# Antibody mutations at the surface of a UDP binding domain

The target is a UDP binding domain-containing protein from Thiocapsa rosea.

Target sequence: MLNNSIGVCNSRVLVLGFAFKENCPDLRNTRVIDIIQALREYNIAVDCYDPWIDRTEAKQEYGLDCLPEAPAPGSYDAVILAVAHRDFIAMGATGIRNWAKPTSILYDVKSVLPVGSVDGRL

Starting antibody Fv, with each chain numbered sequentially: VH: EVQLQQSGAELVKPGASVKLSCTASGFTDTNYYIHWVKQRPEQGLEWIGRINLEYGTIKYDPKFQGKATITADTSSNTAYLQLSSLTSEDTAVYYCARMSEDVYWGQGTTLTVSS VL: DIVLTQSQKFMSTSVGDRVSVTCKASQNVSYFVAWYQQKPGQSPKALIYSANARESGVPDRFTGSGSGTDFTLTISNVQSEDLAEYFCQQYTRLPFTFGGGTKLEIK

The predicted pose of the binder on its target:
Amino acid sequence: MLNNSIGVCNSRVLVLGFAFKENCPDLRNTRVIDIIQALREYNIAVDCYDPWIDRTEAKQEYGLDCLPEAPAPGSYDAVILAVAHRDFIAMGATGIRNWAKPTSILYDVKSVLPVGSVDGRL
Amino acid sequence: EVQLQQSGAELVKPGASVKLSCTASGFTDTNYYIHWVKQRPEQGLEWIGRINLEYGTIKYDPKFQGKATITADTSSNTAYLQLSSLTSEDTAVYYCARMSEDVYWGQGTTLTVSS
Amino acid sequence: DIVLTQSQKFMSTSVGDRVSVTCKASQNVSYFVAWYQQKPGQSPKALIYSANARESGVPDRFTGSGSGTDFTLTISNVQSEDLAEYFCQQYTRLPFTFGGGTKLEIK
């Protein structure tokens, strides 16, 4: 659990990726829903964006309203890279941090970004 | 030998329907979208919609709802685009494509709607 | 729908030159832009994804740049085989949309 820096009430977190694995739209058995639910149990506002998944299926199968488009820059306190789609890797930590506020946290769940560029990994 | 192979050119009359096909072969990943794209010289490329070949979930551009019907046959790895109530505006080259991990385009199918 | 505008419909250049094809989105699309090449009589071929990453097998002379609303495909050391039409495409949201295209002619 990402408990340390995210336990603050009224935090906004962006979760990148909802697919079961990178580079495909498969939602069967995704574990990303567990991350989102855990954060919401700590009363954290969570948005999820994945350019490749079917938003209708995410809503029907998991009750999750994923963002219809990439969010505005500077909108989040933390960003979690949950699924390593090639598009997110190509953006790199610098590109991903553009969605976050200047003093923000980037967690790399899949450990695919350079170690010095992220604040946490699993 | 990774391919998206499309059906042959069609010449059809206004008011009719046509069903175009796109067969995928040589892919090692089985869970992907097949997209359909219309191309006319003066209007460029227009995304019609997509289907997940494994799950059958479909999305359309609203401009093509009622005109286009996308289906698939998972056992033959084939996606279909049916166009109904054909008019001269439907005369175009139609492509199928995979766009997410590795990008592949079919060779295109020319549809001509003429009386 | 997100409109992508390629303001130059035609460009003319010579072998060895450097040319830039521009694309402007009607709203922020972040990095989710792809570039395609279509040679006469052929299907589109993917060149760039995520605004600046080359697809496998694409020569280094093709470079993508930009984010947000302003994007550029740069072709350095233009070759005769680069005669084609070039399209940008956004994939931040459905429906996916394409630029109107830029035809590159080689003198």

Every structure and effect described here is a prediction, and none rests on a binding measurement.

## CDR-H2 and the CDR3 loops

What does heavy-chain R50H+Y55M do to the starting design? It is predicted to weaken binding greatly. In the parent sequence, Arg50 hydrogen-bonds to the backbone of target Ile53, while Tyr55 packs against target Asp26 and Arg28 and hydrogen-bonds to both. The variant has no reliable modelled pose. Histidine's shorter reach and methionine's lack of a hydroxyl could each contribute, and neither mutation is kept.

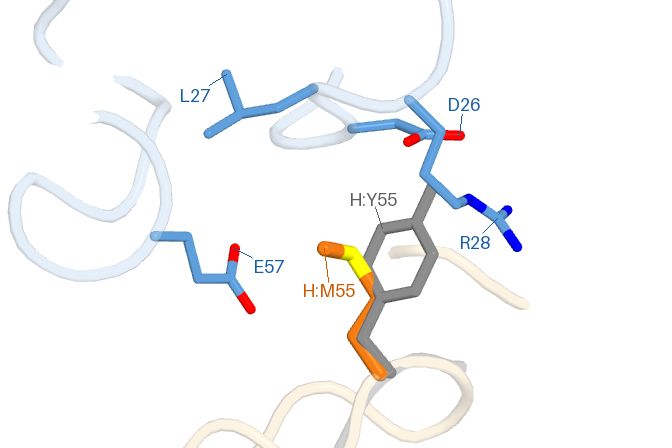
Heavy-chain Y55M near target Asp26, Leu27, Arg28 and Glu57, with the old side chain in gray, the new one in orange and target residues in blue. The close-ups each come from a single predicted structure, whose polar contacts are dashed; a bond that most other predictions lack is treated as absent in the text.

How does heavy-chain S100G with light-chain T92N compare? Predicted binding is stronger, and this becomes the parent sequence. In CDR-H3, Gly100 gives up serine's packing on target Trp52 but keeps the hydrogen bond to target Arg86, which uses the antibody backbone and needs no side chain. In CDR-L3, Asn92 retains threonine's hydrogen bond to the backbone of target Ala70 and trades bonds to target Tyr49 for packing on target Glu69.

Elsewhere, light-chain Phe32 loses contact with target Phe88, and light-chain Tyr91 with target Trp52. The contacts do not readily explain the gain, and neither mutation can be credited alone.

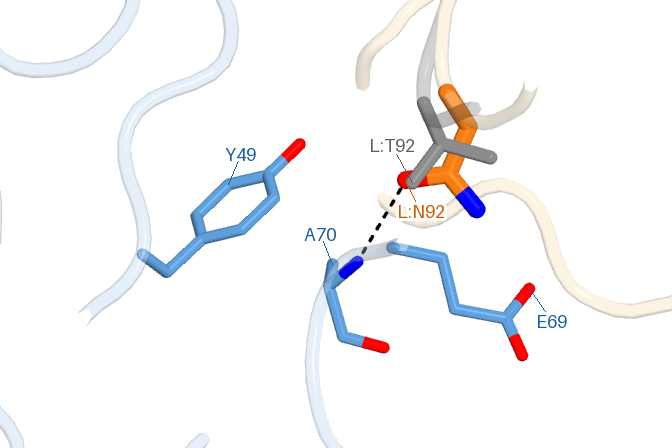
Light-chain T92N beside target Tyr49, Glu69 and Ala70.

## CDR-H1, CDR-L1 and their neighbors

What follows from heavy-chain T30N with light-chain S30F? The pair is expected to reduce affinity. Heavy-chain position 30 makes no lasting contact as either threonine or asparagine. Light-chain Ser30 only grazes target Ala70 and Trp99, whereas phenylalanine packs against target Pro73 and Trp99. Heavy-chain Tyr55 also gains packing on target Glu57, and heavy-chain Thr57 a hydrogen bond to target Asp54. These added contacts leave the setback unexplained, and the parent sequence stands.

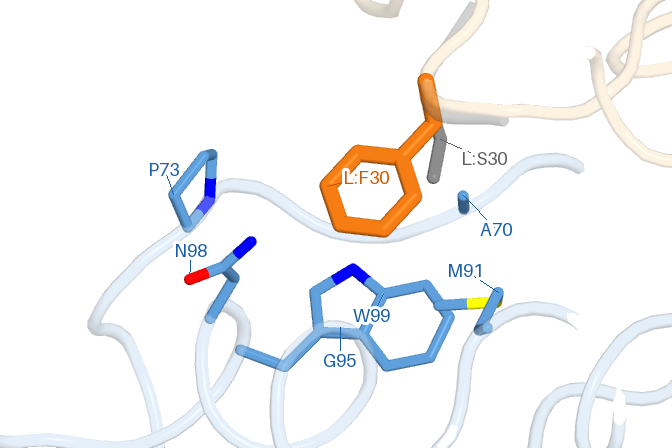
Light-chain S30F among target Ala70, Pro73, Met91, Gly95, Asn98 and Trp99.

And if light-chain S30F is paired with heavy-chain Y33L? This step is predicted to strengthen binding, and both mutations are carried forward. Phe30 now rests on target Ala70, Pro73 and Trp99, a nonpolar patch well suited to an aromatic ring. Heavy-chain Tyr33 packs on target Pro25 and hydrogen-bonds to the backbone of target Asp54; the smaller leucine simply packs on Asp54.

The surrounding heavy-chain contacts rearrange. Arg50 regains a hydrogen bond to the backbone of target Ile53, and Asn52 bonds to target Asp54 and Glu57, while Asn31 leaves target Asp26 and Tyr55 leaves target Arg28. Leucine may let these loops settle closer to the acidic stretch around target Asp54. Since S30F appears in both this step and the previous one, its heavy-chain partner seems to matter.

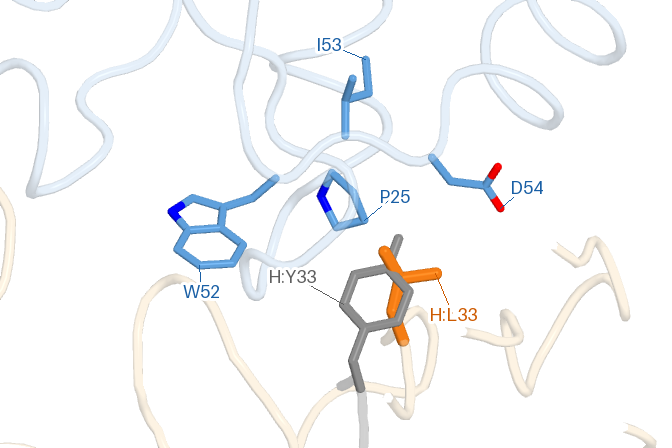
Heavy-chain Y33L near target Pro25, Trp52, Ile53 and Asp54.

What is the effect of heavy-chain Y55R+M99K? Predicted binding is weaker, so both are dropped. Tyr55 lies against target Glu57 and Glu61. Arginine forms a salt bridge with Glu57, but also presses against the like charge of target Arg28. In CDR-H3, Met99 packs on target Trp52, which lysine scarcely reaches.

Heavy-chain Asn31 and Lys59 gain contacts with target Asp26 and Thr56, respectively, while Arg50, Asn52 and Thr57 of the same chain each lose contacts. Charge repulsion and lost nonpolar packing are both plausible costs, and this step cannot separate them.

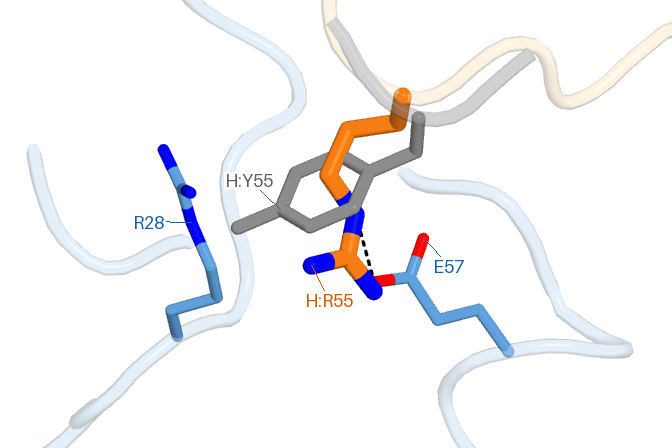
Heavy-chain Y55R with target Arg28 and Glu57, the old binder laid onto the new pose.

Where does heavy-chain N31Q with light-chain F30T lead? It is expected to reduce affinity sharply and is not retained. Asn31 packs on target Phe20 and hydrogen-bonds to target Glu57, but the longer glutamine holds no stable contact. Threonine only brushes target Ala70 and Trp99, and is probably too small to cover the patch that Phe30 occupies. The pose shifts, and heavy-chain Arg50 loses its bond to target Ile53.

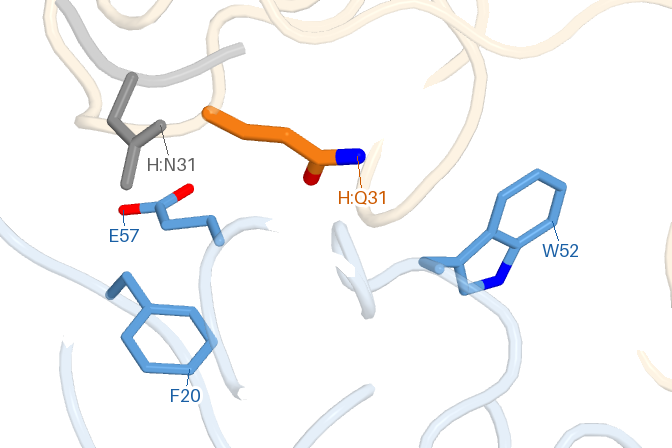
Heavy-chain N31Q near target Phe20, Trp52 and Glu57.

How does light-chain Y31M+L94A fare? Predicted binding is much weaker, and the parent sequence is unchanged. Tyr31 packs on target Met91, while Leu94 in CDR-L3 lies just within reach of target Pro68. No dependable pose emerges for the variant. A flexible methionine may replace a flat ring poorly, or leucine may help shape its loop despite making little contact.

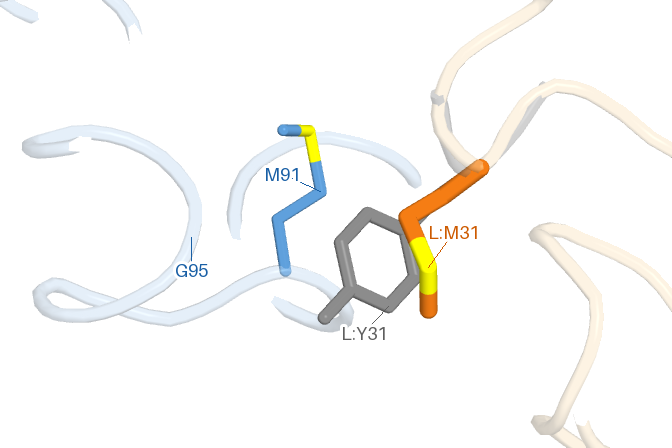
Light-chain Y31M beside target Met91 and Gly95.

## Around target Arg86, Asp87 and Trp52

What happens with light-chain Y49H+S50G? The pair is predicted to weaken binding severely and is set aside. Light-chain Tyr49, a framework residue, packs against target Arg86. Ser50 in CDR-L2 packs on target Asp87 and hydrogen-bonds to its backbone. The variant cannot be placed with confidence, perhaps because histidine offers arginine a smaller face and glycine has no hydroxyl to bond with.

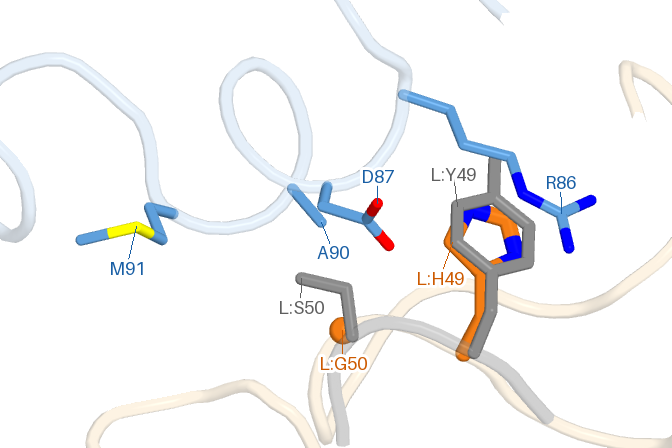
Light-chain Y49H+S50G near target Arg86, Asp87, Ala90 and Met91.

What about heavy-chain E101K with light-chain Y31F? A large drop in affinity is predicted, and neither is adopted. Glu101 packs against target His85 and Arg86 and hydrogen-bonds to both, with backbone atoms taking part in the bonds to Arg86. Lysine would put a positive charge beside that arginine, whereas Y31F preserves the ring that meets target Met91. The charge reversal is the likelier cause, although the variant has no trustworthy pose in which to check it.

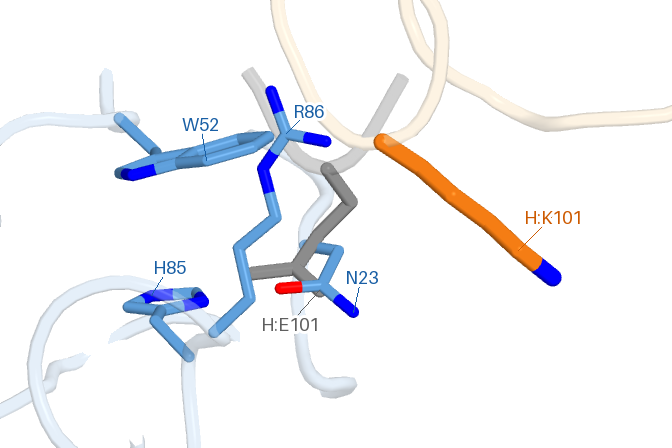
Heavy-chain E101K near target Asn23, Trp52, His85 and Arg86.

How does light-chain F32Y+Y91N affect the complex? Predicted binding is far weaker, so the parent sequence stays. Phe32 sits among target Tyr49, Pro51, Phe88, Met91 and Trp99, a largely hydrophobic site where an added hydroxyl may fit badly. Tyr91 packs on target Pro51, Trp52 and Asp87 and hydrogen-bonds to Asp87, a dual role that the short asparagine is unlikely to fill. The variant's pose is too uncertain to apportion the loss.

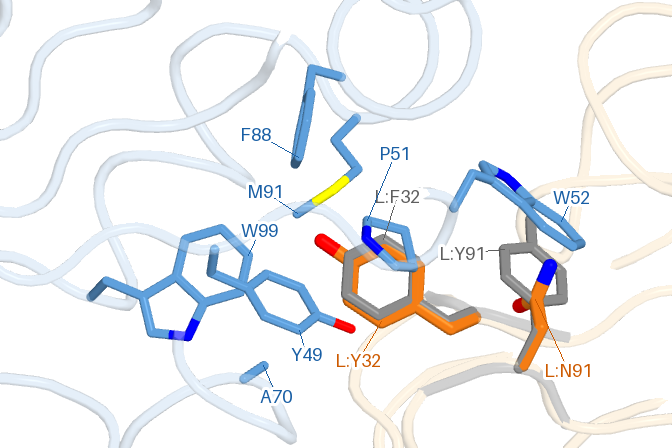
Light-chain F32Y+Y91N with target Tyr49, Pro51, Trp52, Ala70, Phe88, Met91 and Trp99, the variant laid onto the earlier design's pose.

What comes of heavy-chain T57E with light-chain N92S? This step is expected to reduce affinity greatly and is discarded. Thr57 hydrogen-bonds to target Asp54 and packs on target Thr56, so glutamate would replace a hydrogen-bond donor with a charge that repels the aspartate. In the current parent sequence, Asn92 bonds to target Tyr49 as well as the backbone of target Ala70, and serine may be too short to do the same. Both explanations are inferences, as no credible pose is found.

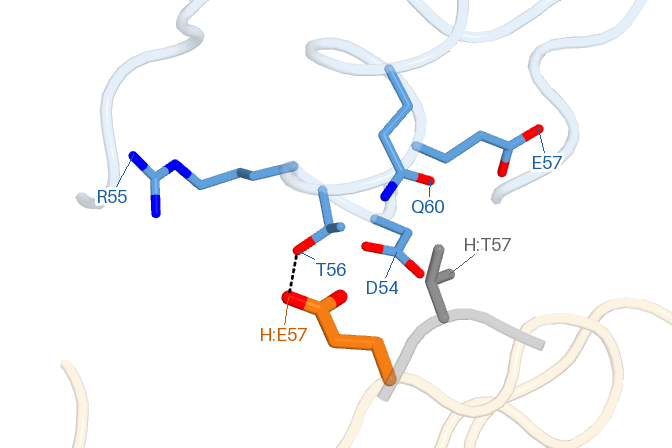
Heavy-chain T57E near target Asp54, Arg55, Thr56, Glu57 and Gln60.

What does light-chain S50G+Y91G do? It is predicted to weaken binding substantially and is not carried forward. Both original side chains engage target Asp87, and Tyr91 also covers target Pro51 and Trp52. Glycines remove these side chains and may loosen the loops, and the variant lacks a convincing pose. Every pair that alters either position fares poorly, though neither is changed alone.

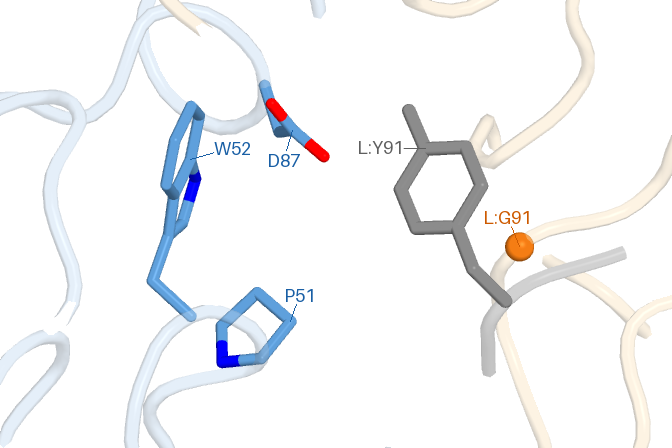
Light-chain Y91G beside target Pro51, Trp52 and Asp87.

And heavy-chain Y55H with light-chain F96G? Predicted binding is much weaker, leaving the parent sequence in place. Tyr55 rests on target Glu57 and Glu61, and Phe96 in CDR-L3 packs against target Trp52. The model yields no reliable arrangement for the variant. Removing the phenylalanine ring probably leaves a gap beside the tryptophan, and histidine may cover the glutamates less well.

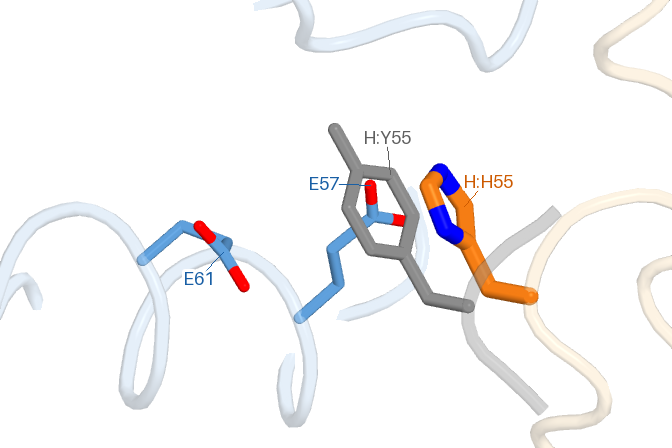
Heavy-chain Y55H beside target Glu57 and Glu61.

## CDR-H2 and the helix bearing target Glu57 and Glu61

What is the result of heavy-chain E54K+Y55R? The pair is expected to enhance affinity and becomes the parent sequence. Glu54 has no consistent target contact, and lysine only grazes target Asn23. Arg55 keeps tyrosine's packing on target Glu57 and Glu61 and adds salt bridges to both. Heavy-chain Thr30 also gains a hydrogen bond to the backbone of target Lys21.

A more positive loop plausibly complements this acidic helix. Unlike in Y55R+M99K, the arginine reaches Glu61, shows no close approach to target Arg28, and comes with Met99 intact. Its value therefore seems to depend on the accompanying residues.

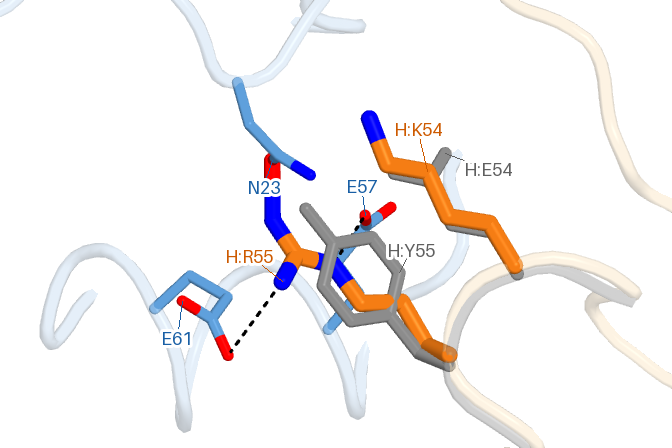
Heavy-chain E54K+Y55R near target Asn23, Glu57 and Glu61.

How does heavy-chain K54D+R55Y compare? Predicted binding is far weaker, and Lys54 and Arg55 are retained. Tyrosine cannot form the salt bridges to target Glu57 and Glu61, and aspartate returns a negative charge to the position near target Asn23. No well-defined pose results. Charge is probably only part of the reason: this variant differs from the previous parent sequence, which has a usable pose, only by aspartate in place of glutamate at heavy-chain position 54.

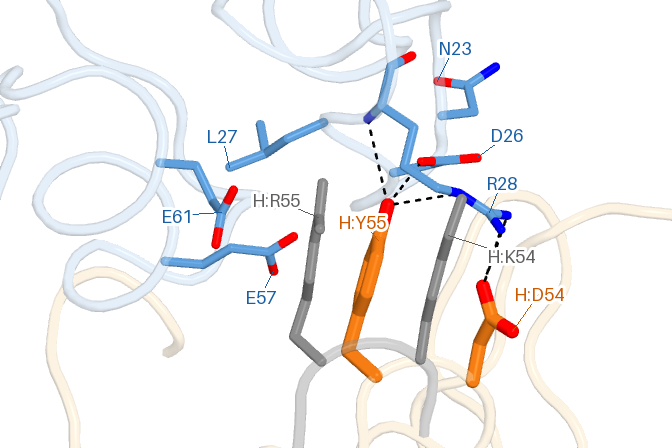
Heavy-chain K54D+R55Y near target Asn23, Asp26, Leu27, Arg28, Glu57 and Glu61.

## The complete interface

The best design overall carries heavy-chain Y33L+E54K+Y55R+S100G and light-chain S30F+T92N. Its predicted binding is much stronger than that of the starting design, and its interface is modelled with moderate confidence.

Final sequence: VH: EVQLQQSGAELVKPGASVKLSCTASGFTDTNYLIHWVKQRPEQGLEWIGRINLKRGTIKYDPKFQGKATITADTSSNTAYLQLSSLTSEDTAVYYCARMGEDVYWGQGTTLTVSS VL: DIVLTQSQKFMSTSVGDRVSVTCKASQNVFYFVAWYQQKPGQSPKALIYSANARESGVPDRFTGSGSGTDFTLTISNVQSEDLAEYFCQQYNRLPFTFGGGTKLEIK

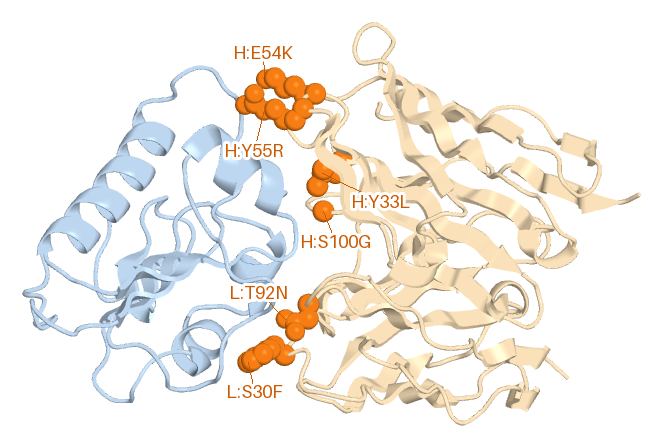
The whole final complex, with the target in pale blue, the binder in pale orange and side chains that differ from the start as orange spheres.

## What this target wants from a binder

Because mutations come in pairs, preferences at single positions remain inferences. On the light chain, the predictions favor aromatic rings against the target's nonpolar surface: Phe30 on Ala70, Pro73 and Trp99, Tyr31 on Met91, and Phe32 in the site around Phe88. Target Trp52 is covered by light-chain Tyr91 and Phe96 together with heavy-chain Met99.

Around target Arg86 and Asp87, they favor acidic and hydrogen-bonding partners, namely heavy-chain Glu101 and light-chain Tyr49, Ser50, Glu55 and Tyr91, while glycine suffices at heavy-chain position 100. Light-chain Asn92 bonds to target Tyr49 and Ala70, and light-chain Gln27 and Arg93 meet target Glu69.

Facing target Asp54, Glu57 and Glu61, they favor hydrogen-bond donors and positive charge on the heavy chain: Arg50, Asn52, Thr57 and Arg55, with Lys54 alongside and leucine at position 33.

The predictions argue against shrinking the light-chain aromatics, adding acidic residues to CDR-H2, putting lysine at heavy-chain position 99 or 101, and bringing a positive side chain close to target Arg28.